# Reading an antibody interface with heat shock protein 15

The starting design was an antibody Fv of 234 residues, modelled against heat shock protein 15 from Pseudomonadota. Every structure and every effect on binding here was a computational call, not a measurement.

Target sequence: MRLDKWLWAARFYKTRRLAVEAIEKHQVSVNGDNAKPARMIKIGDTLVIEKAGETFVIIIDDLSEVRGPAPKAQLLYHETEESLAKRLADREMRKLVHAPKPDKAPDKKDRQLLRKMRHSHE

Starting design: VH: QVQLVQSGAEVKKPGASVKVSCKGSGYIFKRVSIHWVRQAPGQRLEWIGEIFPQVLSIKYNQKFKGRVTLTVDISASTAYMELSSLRSEDTAVYYCARNSYGGSAAGGLDIWGQGTLVTVSS VL: DVVMTQSPLSLPVTPGEPASISCRSSQSLLYRKYHTYLNWYLQKPGQSPQLLIYGASNRYSGVPDRFSGSGSGTDFTLKISRVEAEDVGVYYCMQSVQVPPTFGQGTKVEIK

Predicted starting complex, target first:
């Protein structure tokens, strides 16, 4: 199955064209290599996806040519525990740098968004 | 061409430490995990640990009880394994290998260094 | 630790004939319903190990199609359909479902 179509089906990108552009900018690697949009991927491949200032390390669990709703798309992959932990830590650090008052804790909405990003990237 | 090139053979006394280097080339070093595996003479392969540079994830075989330290220098595309409090049973060939799947040996170790003989003798 | 048991430990072969190596794990190697974390390596005399099979049945790039892997759960097999002289060495299975990853004892394949 083509890498660009899978990234769209898994909801990493809203359109297949956006997936192609990200691949061509070397923002997506497959098993450590830069890839072409037509790269054939398989279950068990590791993708490293650099998106919106974050790095996602995910393992392909299933293949689909259909872009379903977010709960179905999340079944196509899982993020490594280490990747998720680093993204959450970096997110918390960015909030501290941009917070107007140093004692403000992240709200429940911000924590829920980070959990959703573990399973979706749209 | 993807390759891993290791530092040369070492002879050590019991109680000393050894630091083996592993330089990667021909791929995006930070996007692929490096594993360390040793083989004592006539024995099976034994896994030591793993480091994934992109997210600074490190895992150790507890058999070594904190005697092992894995590090990377991403700018030099080099991984290091330091083993302290050396014993005669640590005499082995030490290999670095990359993980094509980016996980904790979740895929294959597809490229191996040439090996580094460490001899521990009194 | 997951114990990996290979059979046979020594396998003399005649060139052109098939060979089969068994690997059994003390626990299932299935991870998250989809991934089987079982790999096969060949270590030729005086060389580093080389990857043959990953995910129980996937041939690594450049590995001849005479090599095939099969099995699931706890029982796995590597087959060589027609052994060549260059296939001599020690074959290892490896699990990576649990830390630490562990190897089998090795199967020494040699020409009769």
């Amino acid at each position: 199955m083509r890498l660009d179509k899978w990234l769209w089906a898994a909801r990493f990108y809203k359109t297949r064209r956006l997936a192609v552009e990200a691949i061509e900018k070397h923002q997506v690697s497959v098993n450590g290599d830069n890839a072409k949009p037509a790269r054939m991927i398989k279950i068990g491949d590791t993708l490293v996806i650099e998106k919106a200032g974050e790095t996602f390390v995910i393992i392909i669990d299933d293949l689909s040519e259909v872009r379903g709703p977010a709960p179905k798309a999340q079944l196509l992959y899982h993020e490594t525990e280490e990747s998720l932990a680093k993204r959450l830590a970096d997110r918390e650090m960015r909030k501290l740098v941009h917070a107007p008052k140093p004692d403000k804790a992240p709200d429940k909405k911000d924590r829920q968004l980070l959990r959703k990003m573990r399973h979706s990237h749209e | 061409q993807v390759q891993l090139v290791q530092s040369g053979a070492e002879v050590k006394k019991p109680g000393a430490s050894v630091k083996v280097s592993c330089k990667g080339s021909g791929y995006i070093f930070k996007r692929v995990s490096i594993h360390w595996v040793r083989q004592a003479p006539g024995q099976r392969l034994e896994w030591i640990g793993e480091i994934f540079p992109q997210v600074l994830s490190i895992k150790y075989n507890q058999k070594f009880k904190g005697r092992v330290t894995l590090t990377v220098d991403i700018s030099a595309s080099t991984a290091y394994m330091e083993l302290s409090s050396l014993r005669s049973e640590d005499t082995a060939v030490y290999y670095c290998a990359r993980n094509s799947y980016g996980g904790s040996a979740a895929g294959g170790l597809d490229i191996w260094g040439q090996g580094t003989l460490v001899t521990v003798s009194s | 630790d997951v114990v990996m048991t290979q059979s046979p430990l020594s396998l003399p072969v005649t060139p052109g004939e098939p060979a089969s190596i068994s690997c059994r794990s003390s626990q299932s190697l299935l991870y998250r319903k989809y991934h089987t974390y079982l790999n096969w390596y060949l270590q030729k005399p005086g060389q580093s190990p080389q990857l043959l099979i990953y995910g129980a049945s996937n041939r690594y790039s450049g590995v001849p199609d005479r090599f095939s892997g099969s099995g699931s759960g706890t029982d796995f097999t590597l087959k060589i359909s027609r052994v060549e002289a260059e296939d001599v060495g020690v074959y290892y299975c490896m699990q990576s479902v649990q830390v630490p990853p562990t190897f089998g004892q090795g199967t020494k394949v040699e020409i009769k």

HC and LC mark the binder's heavy and light chains, and numbering is sequential along each chain.

The heavy chain supplied most of the starting interface. In CDR-H1, HC Arg31 formed a salt bridge with target Glu50, and HC Val32 rested on target Gly32. In CDR-H2, HC Phe52 and Gln54 lay against the target's strands, while HC Val55, Ser57 and Lys59 met the helix bearing target Glu82, Ser83 and Lys86. From CDR-H3, HC Tyr101 reached target Asn31, Gly44 and Asp45. The light chain added contacts with target Lys42, Asp61 and His78.

Each design was compared with the working design, meaning the best so far, beginning with this one.

## HC p.Gly102Glu

The prediction flagged HC p.Gly102Glu as a looser binder than the working design. The glycine, in CDR-H3, had only grazed target Thr46, and the glutamate variant could not be placed reliably. Glycine takes little room and permits unusual backbone angles, either of which may have mattered. It was retained.

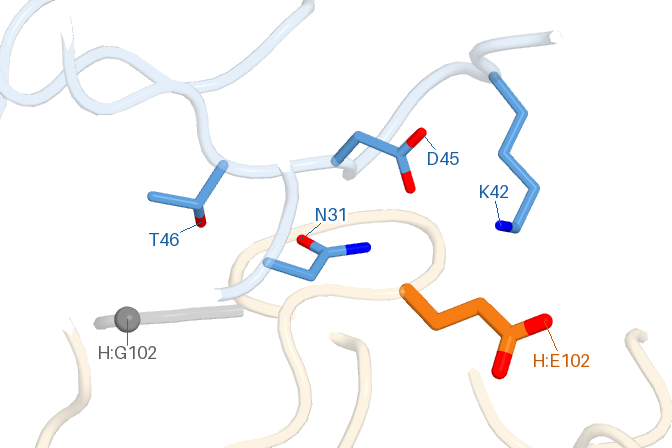
HC p.Gly102Glu is laid onto the earlier pose near target Asn31, Lys42, Asp45 and Thr46, with the old side chain gray, the new one orange and target residues blue. Each close-up shows one of several predicted models, with close polar atoms joined by dashes; only those that persist from model to model count as bonds in the text.

## LC p.Tyr31Leu

Scoring LC p.Tyr31Leu suggested that binding was probably poorer. This CDR-L1 tyrosine had made only glancing contact with target His78, and the leucine variant gave no dependable pose. So small a contact did not explain the result. The substitution was set aside.

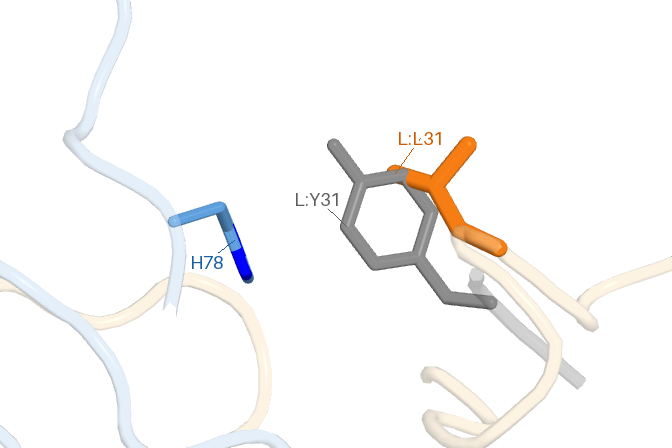
LC p.Tyr31Leu is shown beside target His78.

## LC p.His35Tyr

In the LC p.His35Tyr variant, predicted binding was weaker than in the working design. The histidine, also in CDR-L1, had hydrogen-bonded to Asp61 in a target loop. With tyrosine, the arrangement of the complex was uncertain. Tyrosine can donate a hydrogen bond too, but its longer reach may not have suited this spacing. Histidine stayed.

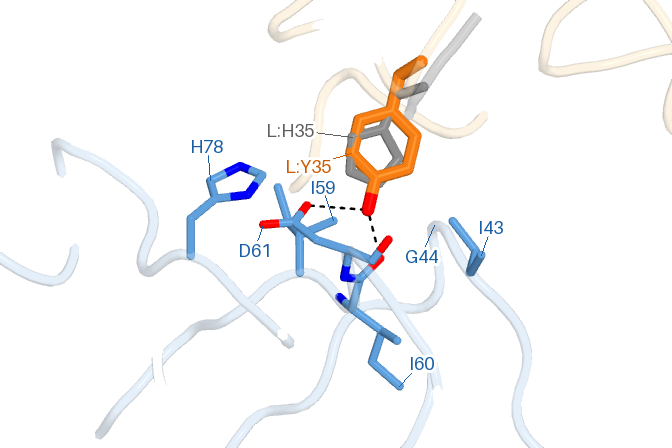
LC p.His35Tyr is shown among target residues including Ile59, Asp61 and His78.

## HC p.Ser57Asn

With HC p.Ser57Asn introduced, modelled binding probably weakened. The CDR-H2 serine had sat against target Glu82, whereas the asparagine variant had no trustworthy placement. A larger amide may have been hard to fit beside the target helix, and the working design kept serine.

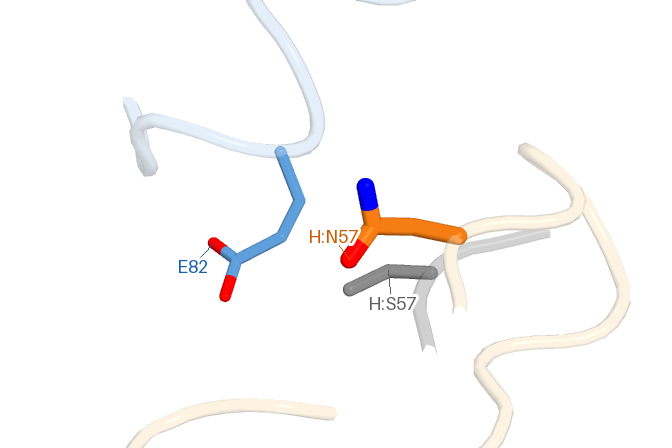
HC p.Ser57Asn is shown beside target Glu82.

## HC p.Gly102Leu

On a computational pass, HC p.Gly102Leu hurt binding. Glycine's faint contact with target Thr46 again gave way to an unresolved pose. Since both a charged and a hydrophobic replacement fared worse, size or backbone freedom seemed a likelier cause than charge. The substitution was dropped.

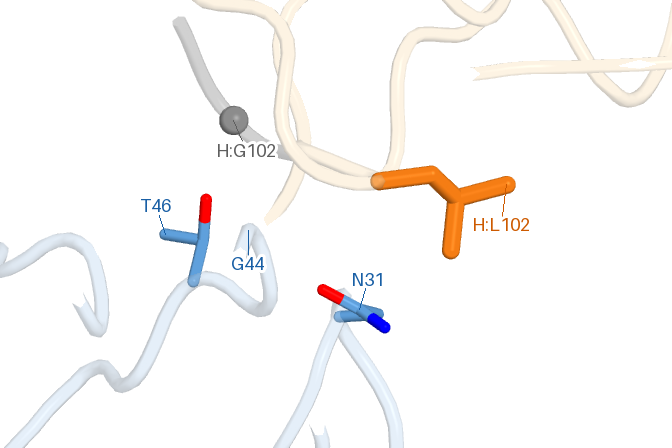
HC p.Gly102Leu is laid onto the earlier pose near target Asn31, Gly44 and Thr46.

## HC p.Val32His

For HC p.Val32His, the predicted outcome was a large gain of affinity. Like valine, the CDR-H1 histidine rested on target Gly32. A loop glycine leaves its backbone accessible, and a flat ring may have covered that surface better than a branched side chain did.

Contacts also shifted elsewhere. HC Arg31 moved onto target Gly32, giving up its salt bridge with Glu50, its packing against Val48 and its hydrogen bond to the His26 backbone. HC Val55 gained contact with target Thr55, and HC Tyr101 gained a hydrogen bond to target Lys42. The benefit therefore could not be assigned to one contact. This became the working design.

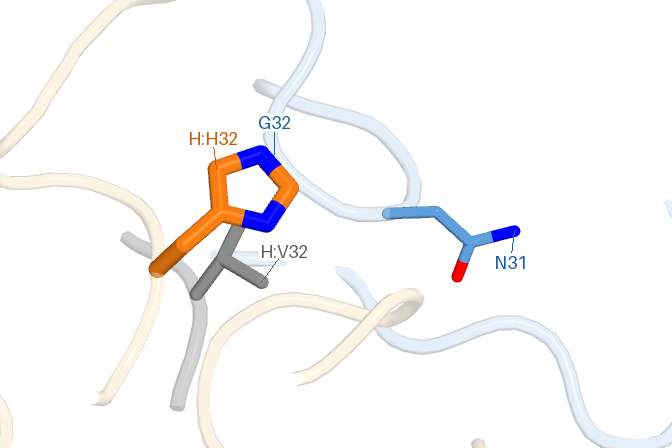
HC p.Val32His is shown with target Asn31 and Gly32.

## HC p.His32Tyr

HC p.His32Tyr was flagged as about equal to the working design in predicted affinity. Tyrosine kept the contact with target Gly32 and added hydrogen bonds to target Asp33 and the Asn31 backbone. HC Arg31 also bonded to the target Gly32 backbone, while HC Gln54 lost contact with target Val48.

Interface hydrogen bonds replace bonds to water, which may be why the additions brought no clear benefit. The tie was consistent with a flat ring being the useful feature. Histidine was retained.

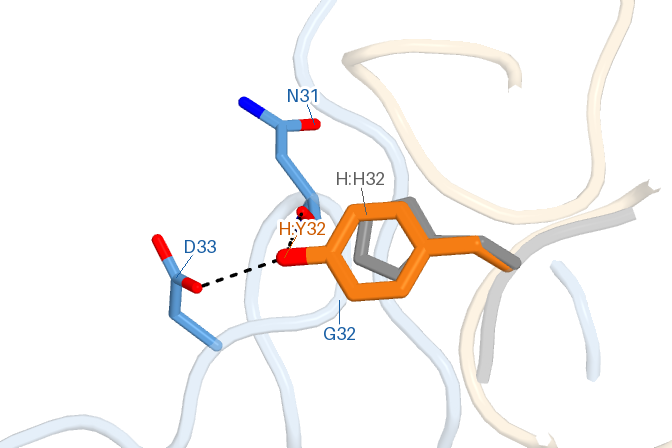
HC p.His32Tyr is shown with target Asn31, Gly32 and Asp33.

## HC p.Gln54Phe

Scoring HC p.Gln54Phe pointed to poorer predicted binding. In the working design, this CDR-H2 glutamine lay against target Val48 and hydrogen-bonded to Glu50. Phenylalanine touched both strand residues but could not make that bond. Placing a bulky nonpolar ring against a carboxylate may have been costly, and glutamine stayed.

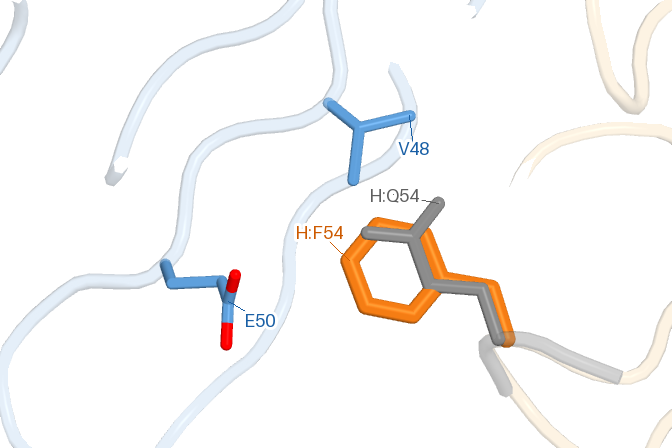
HC p.Gln54Phe is shown with target Val48 and Glu50.

## HC p.Ser104Glu

In the HC p.Ser104Glu variant, the computed hold on the target was weaker. The CDR-H3 serine had hydrogen-bonded to target Thr46 and nestled against Thr46 and Ile59. Glutamate instead touched and hydrogen-bonded to target Thr80, with its negative charge close to Glu82. Lost strand contacts and charge repulsion plausibly outweighed the new bond. The substitution was not kept.

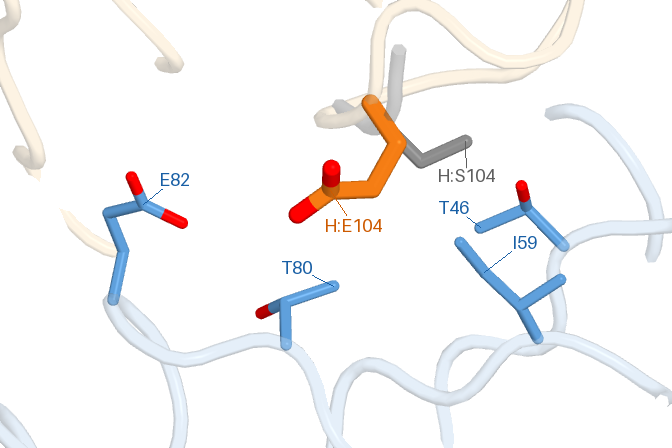
HC p.Ser104Glu is shown with target Thr46, Ile59, Thr80 and Glu82.

## HC p.Tyr101Asn

With HC p.Tyr101Asn introduced, binding was expected to stay about the same. Tyrosine had contacted target Asn31 and Gly44 and hydrogen-bonded to Lys42. Asparagine still met target Asn31 and bonded to the Gly44 backbone instead. This CDR-H3 position apparently did not require a ring, but the working design kept tyrosine.

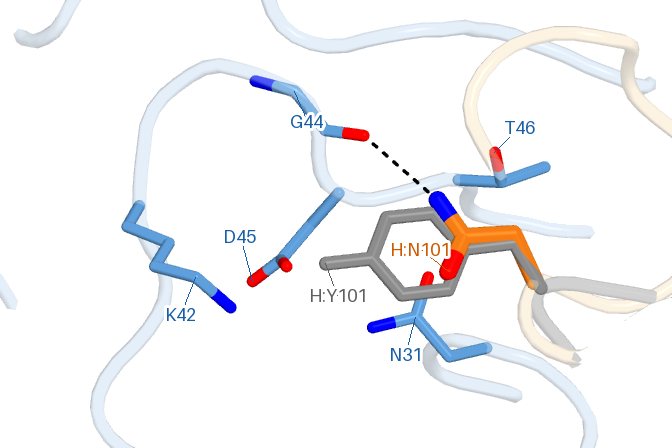
HC p.Tyr101Asn is shown with target Asn31, Lys42, Gly44, Asp45 and Thr46.

## HC p.Val55Asp

A computational pass indicated that HC p.Val55Asp hurt binding. The CDR-H2 valine had leaned on target Thr55, while aspartate found no consistent partner and the binder adopted a different pose. A carboxylate is costly to remove from water, so it may have been a poor match for a packing site. The substitution was set aside.

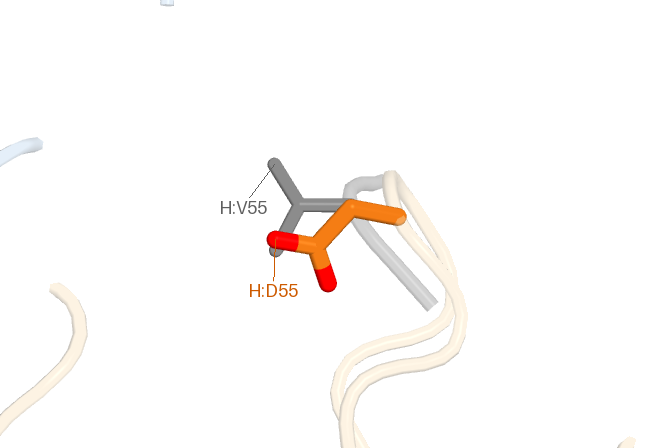
HC p.Val55Asp is shown with the old binder laid onto the new pose and no target residue near enough to draw.

## HC p.Val55Leu

The predicted outcome for HC p.Val55Leu was a gain of affinity. Where valine had reached only target Thr55, leucine touched Thr55 and Val57 on the strand and Glu82, Ser83 and Lys86 on the helix. The longer hydrophobic side chain seemed to fill the space between them; even charged residues offer nonpolar carbon atoms for packing. The substitution joined HC His32 in the working design.

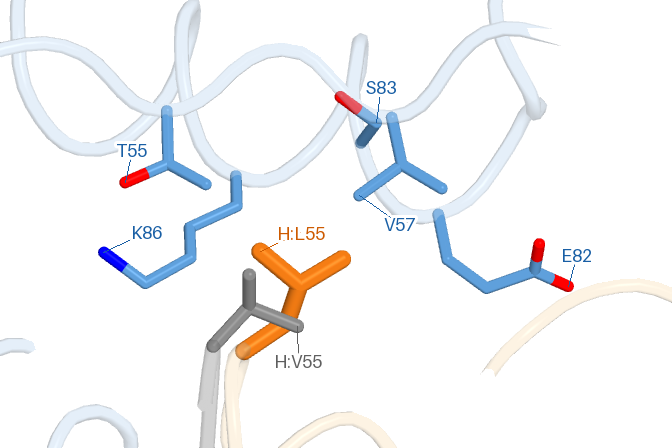
HC p.Val55Leu is shown with target Thr55, Val57, Glu82, Ser83 and Lys86.

## HC p.Tyr101Phe

The prediction flagged HC p.Tyr101Phe as essentially indistinguishable from the working design. Removing the hydroxyl removed the hydrogen bond to target Lys42, but the ring still met Asn31 and Gly44 and also touched Asp45. Together with the asparagine result, this suggested that the bond was dispensable. Tyrosine again remained.

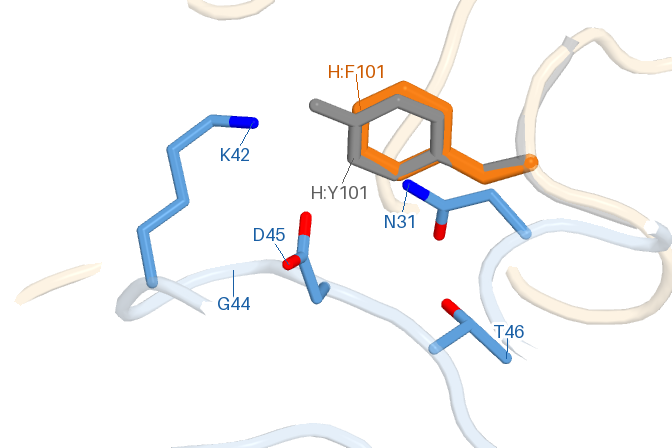
HC p.Tyr101Phe is shown with target Asn31, Lys42, Gly44, Asp45 and Thr46.

## HC p.Ala106Gly

Scoring HC p.Ala106Gly indicated better predicted binding. The CDR-H3 alanine had only brushed target Gly44 and Thr46, and glycine made no persistent contact. The contacts did not explain the gain, although removing a methyl group may have let the loop settle more comfortably.

HC Gln54 also lost its hydrogen bond to target Glu50, so losing that bond may not have been the whole problem with HC Phe54. The glycine was carried forward.

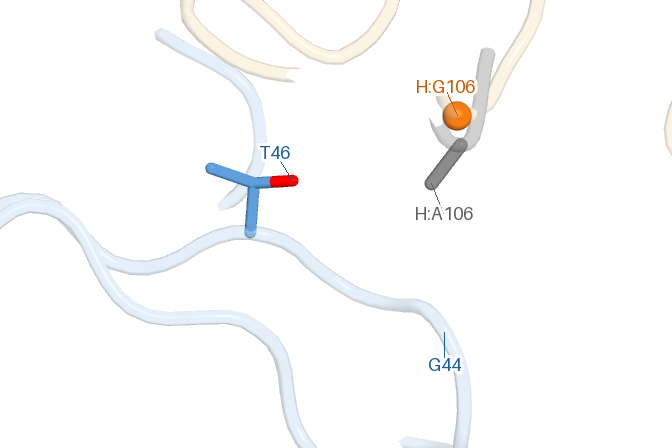
HC p.Ala106Gly is shown with target Gly44 and Thr46.

## The final design: HC p.Val32His, p.Val55Leu and p.Ala106Gly

The best design overall combined these three substitutions. Its predicted binding was far better than that of the start, and its interface was modelled with confidence.

Final design: VH: QVQLVQSGAEVKKPGASVKVSCKGSGYIFKRHSIHWVRQAPGQRLEWIGEIFPQLLSIKYNQKFKGRVTLTVDISASTAYMELSSLRSEDTAVYYCARNSYGGSAGGGLDIWGQGTLVTVSS VL: DVVMTQSPLSLPVTPGEPASISCRSSQSLLYRKYHTYLNWYLQKPGQSPQLLIYGASNRYSGVPDRFSGSGSGTDFTLKISRVEAEDVGVYYCMQSVQVPPTFGQGTKVEIK

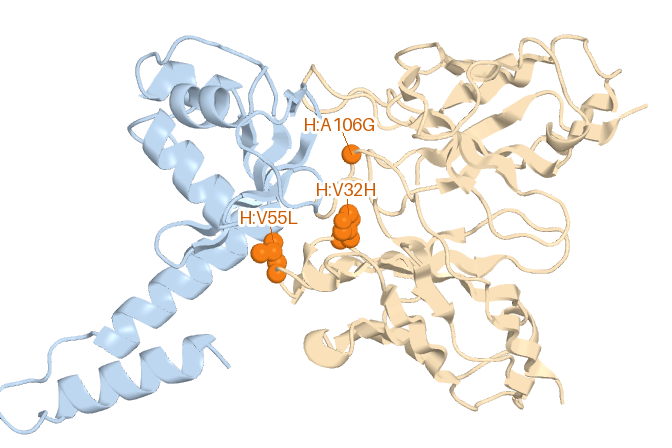
The whole final complex is shown with the target pale blue, the binder pale orange and the side chains that differ from the start as orange spheres.

## What this target wants from a binder

The predictions favored a flat ring, histidine or tyrosine, at HC position 32 over target Gly32, and a hydrophobic leucine at HC position 55 between the target's strand and helix. In CDR-H3 they favored small residues: glycine at HC positions 102 and 106, and serine at HC position 104 against target Thr46 and Ile59. HC position 101 was more tolerant, accepting tyrosine, phenylalanine or asparagine.

Among the polar positions, they preferred HC Gln54 near target Val48, LC His35 bonded to target Asp61 and, less certainly, HC Ser57 beside target Glu82. The salt bridge from HC Lys59 to target Glu82 persisted but was never tested by substitution.

The predictions argued against acidic residues at HC positions 55, 102 and 104, leucine at HC position 102, and bulkier aromatics at HC position 54 and LC position 35. Leucine at LC position 31 was probably unfavorable too. Overall, they appeared to reward close fit more than additional hydrogen bonds.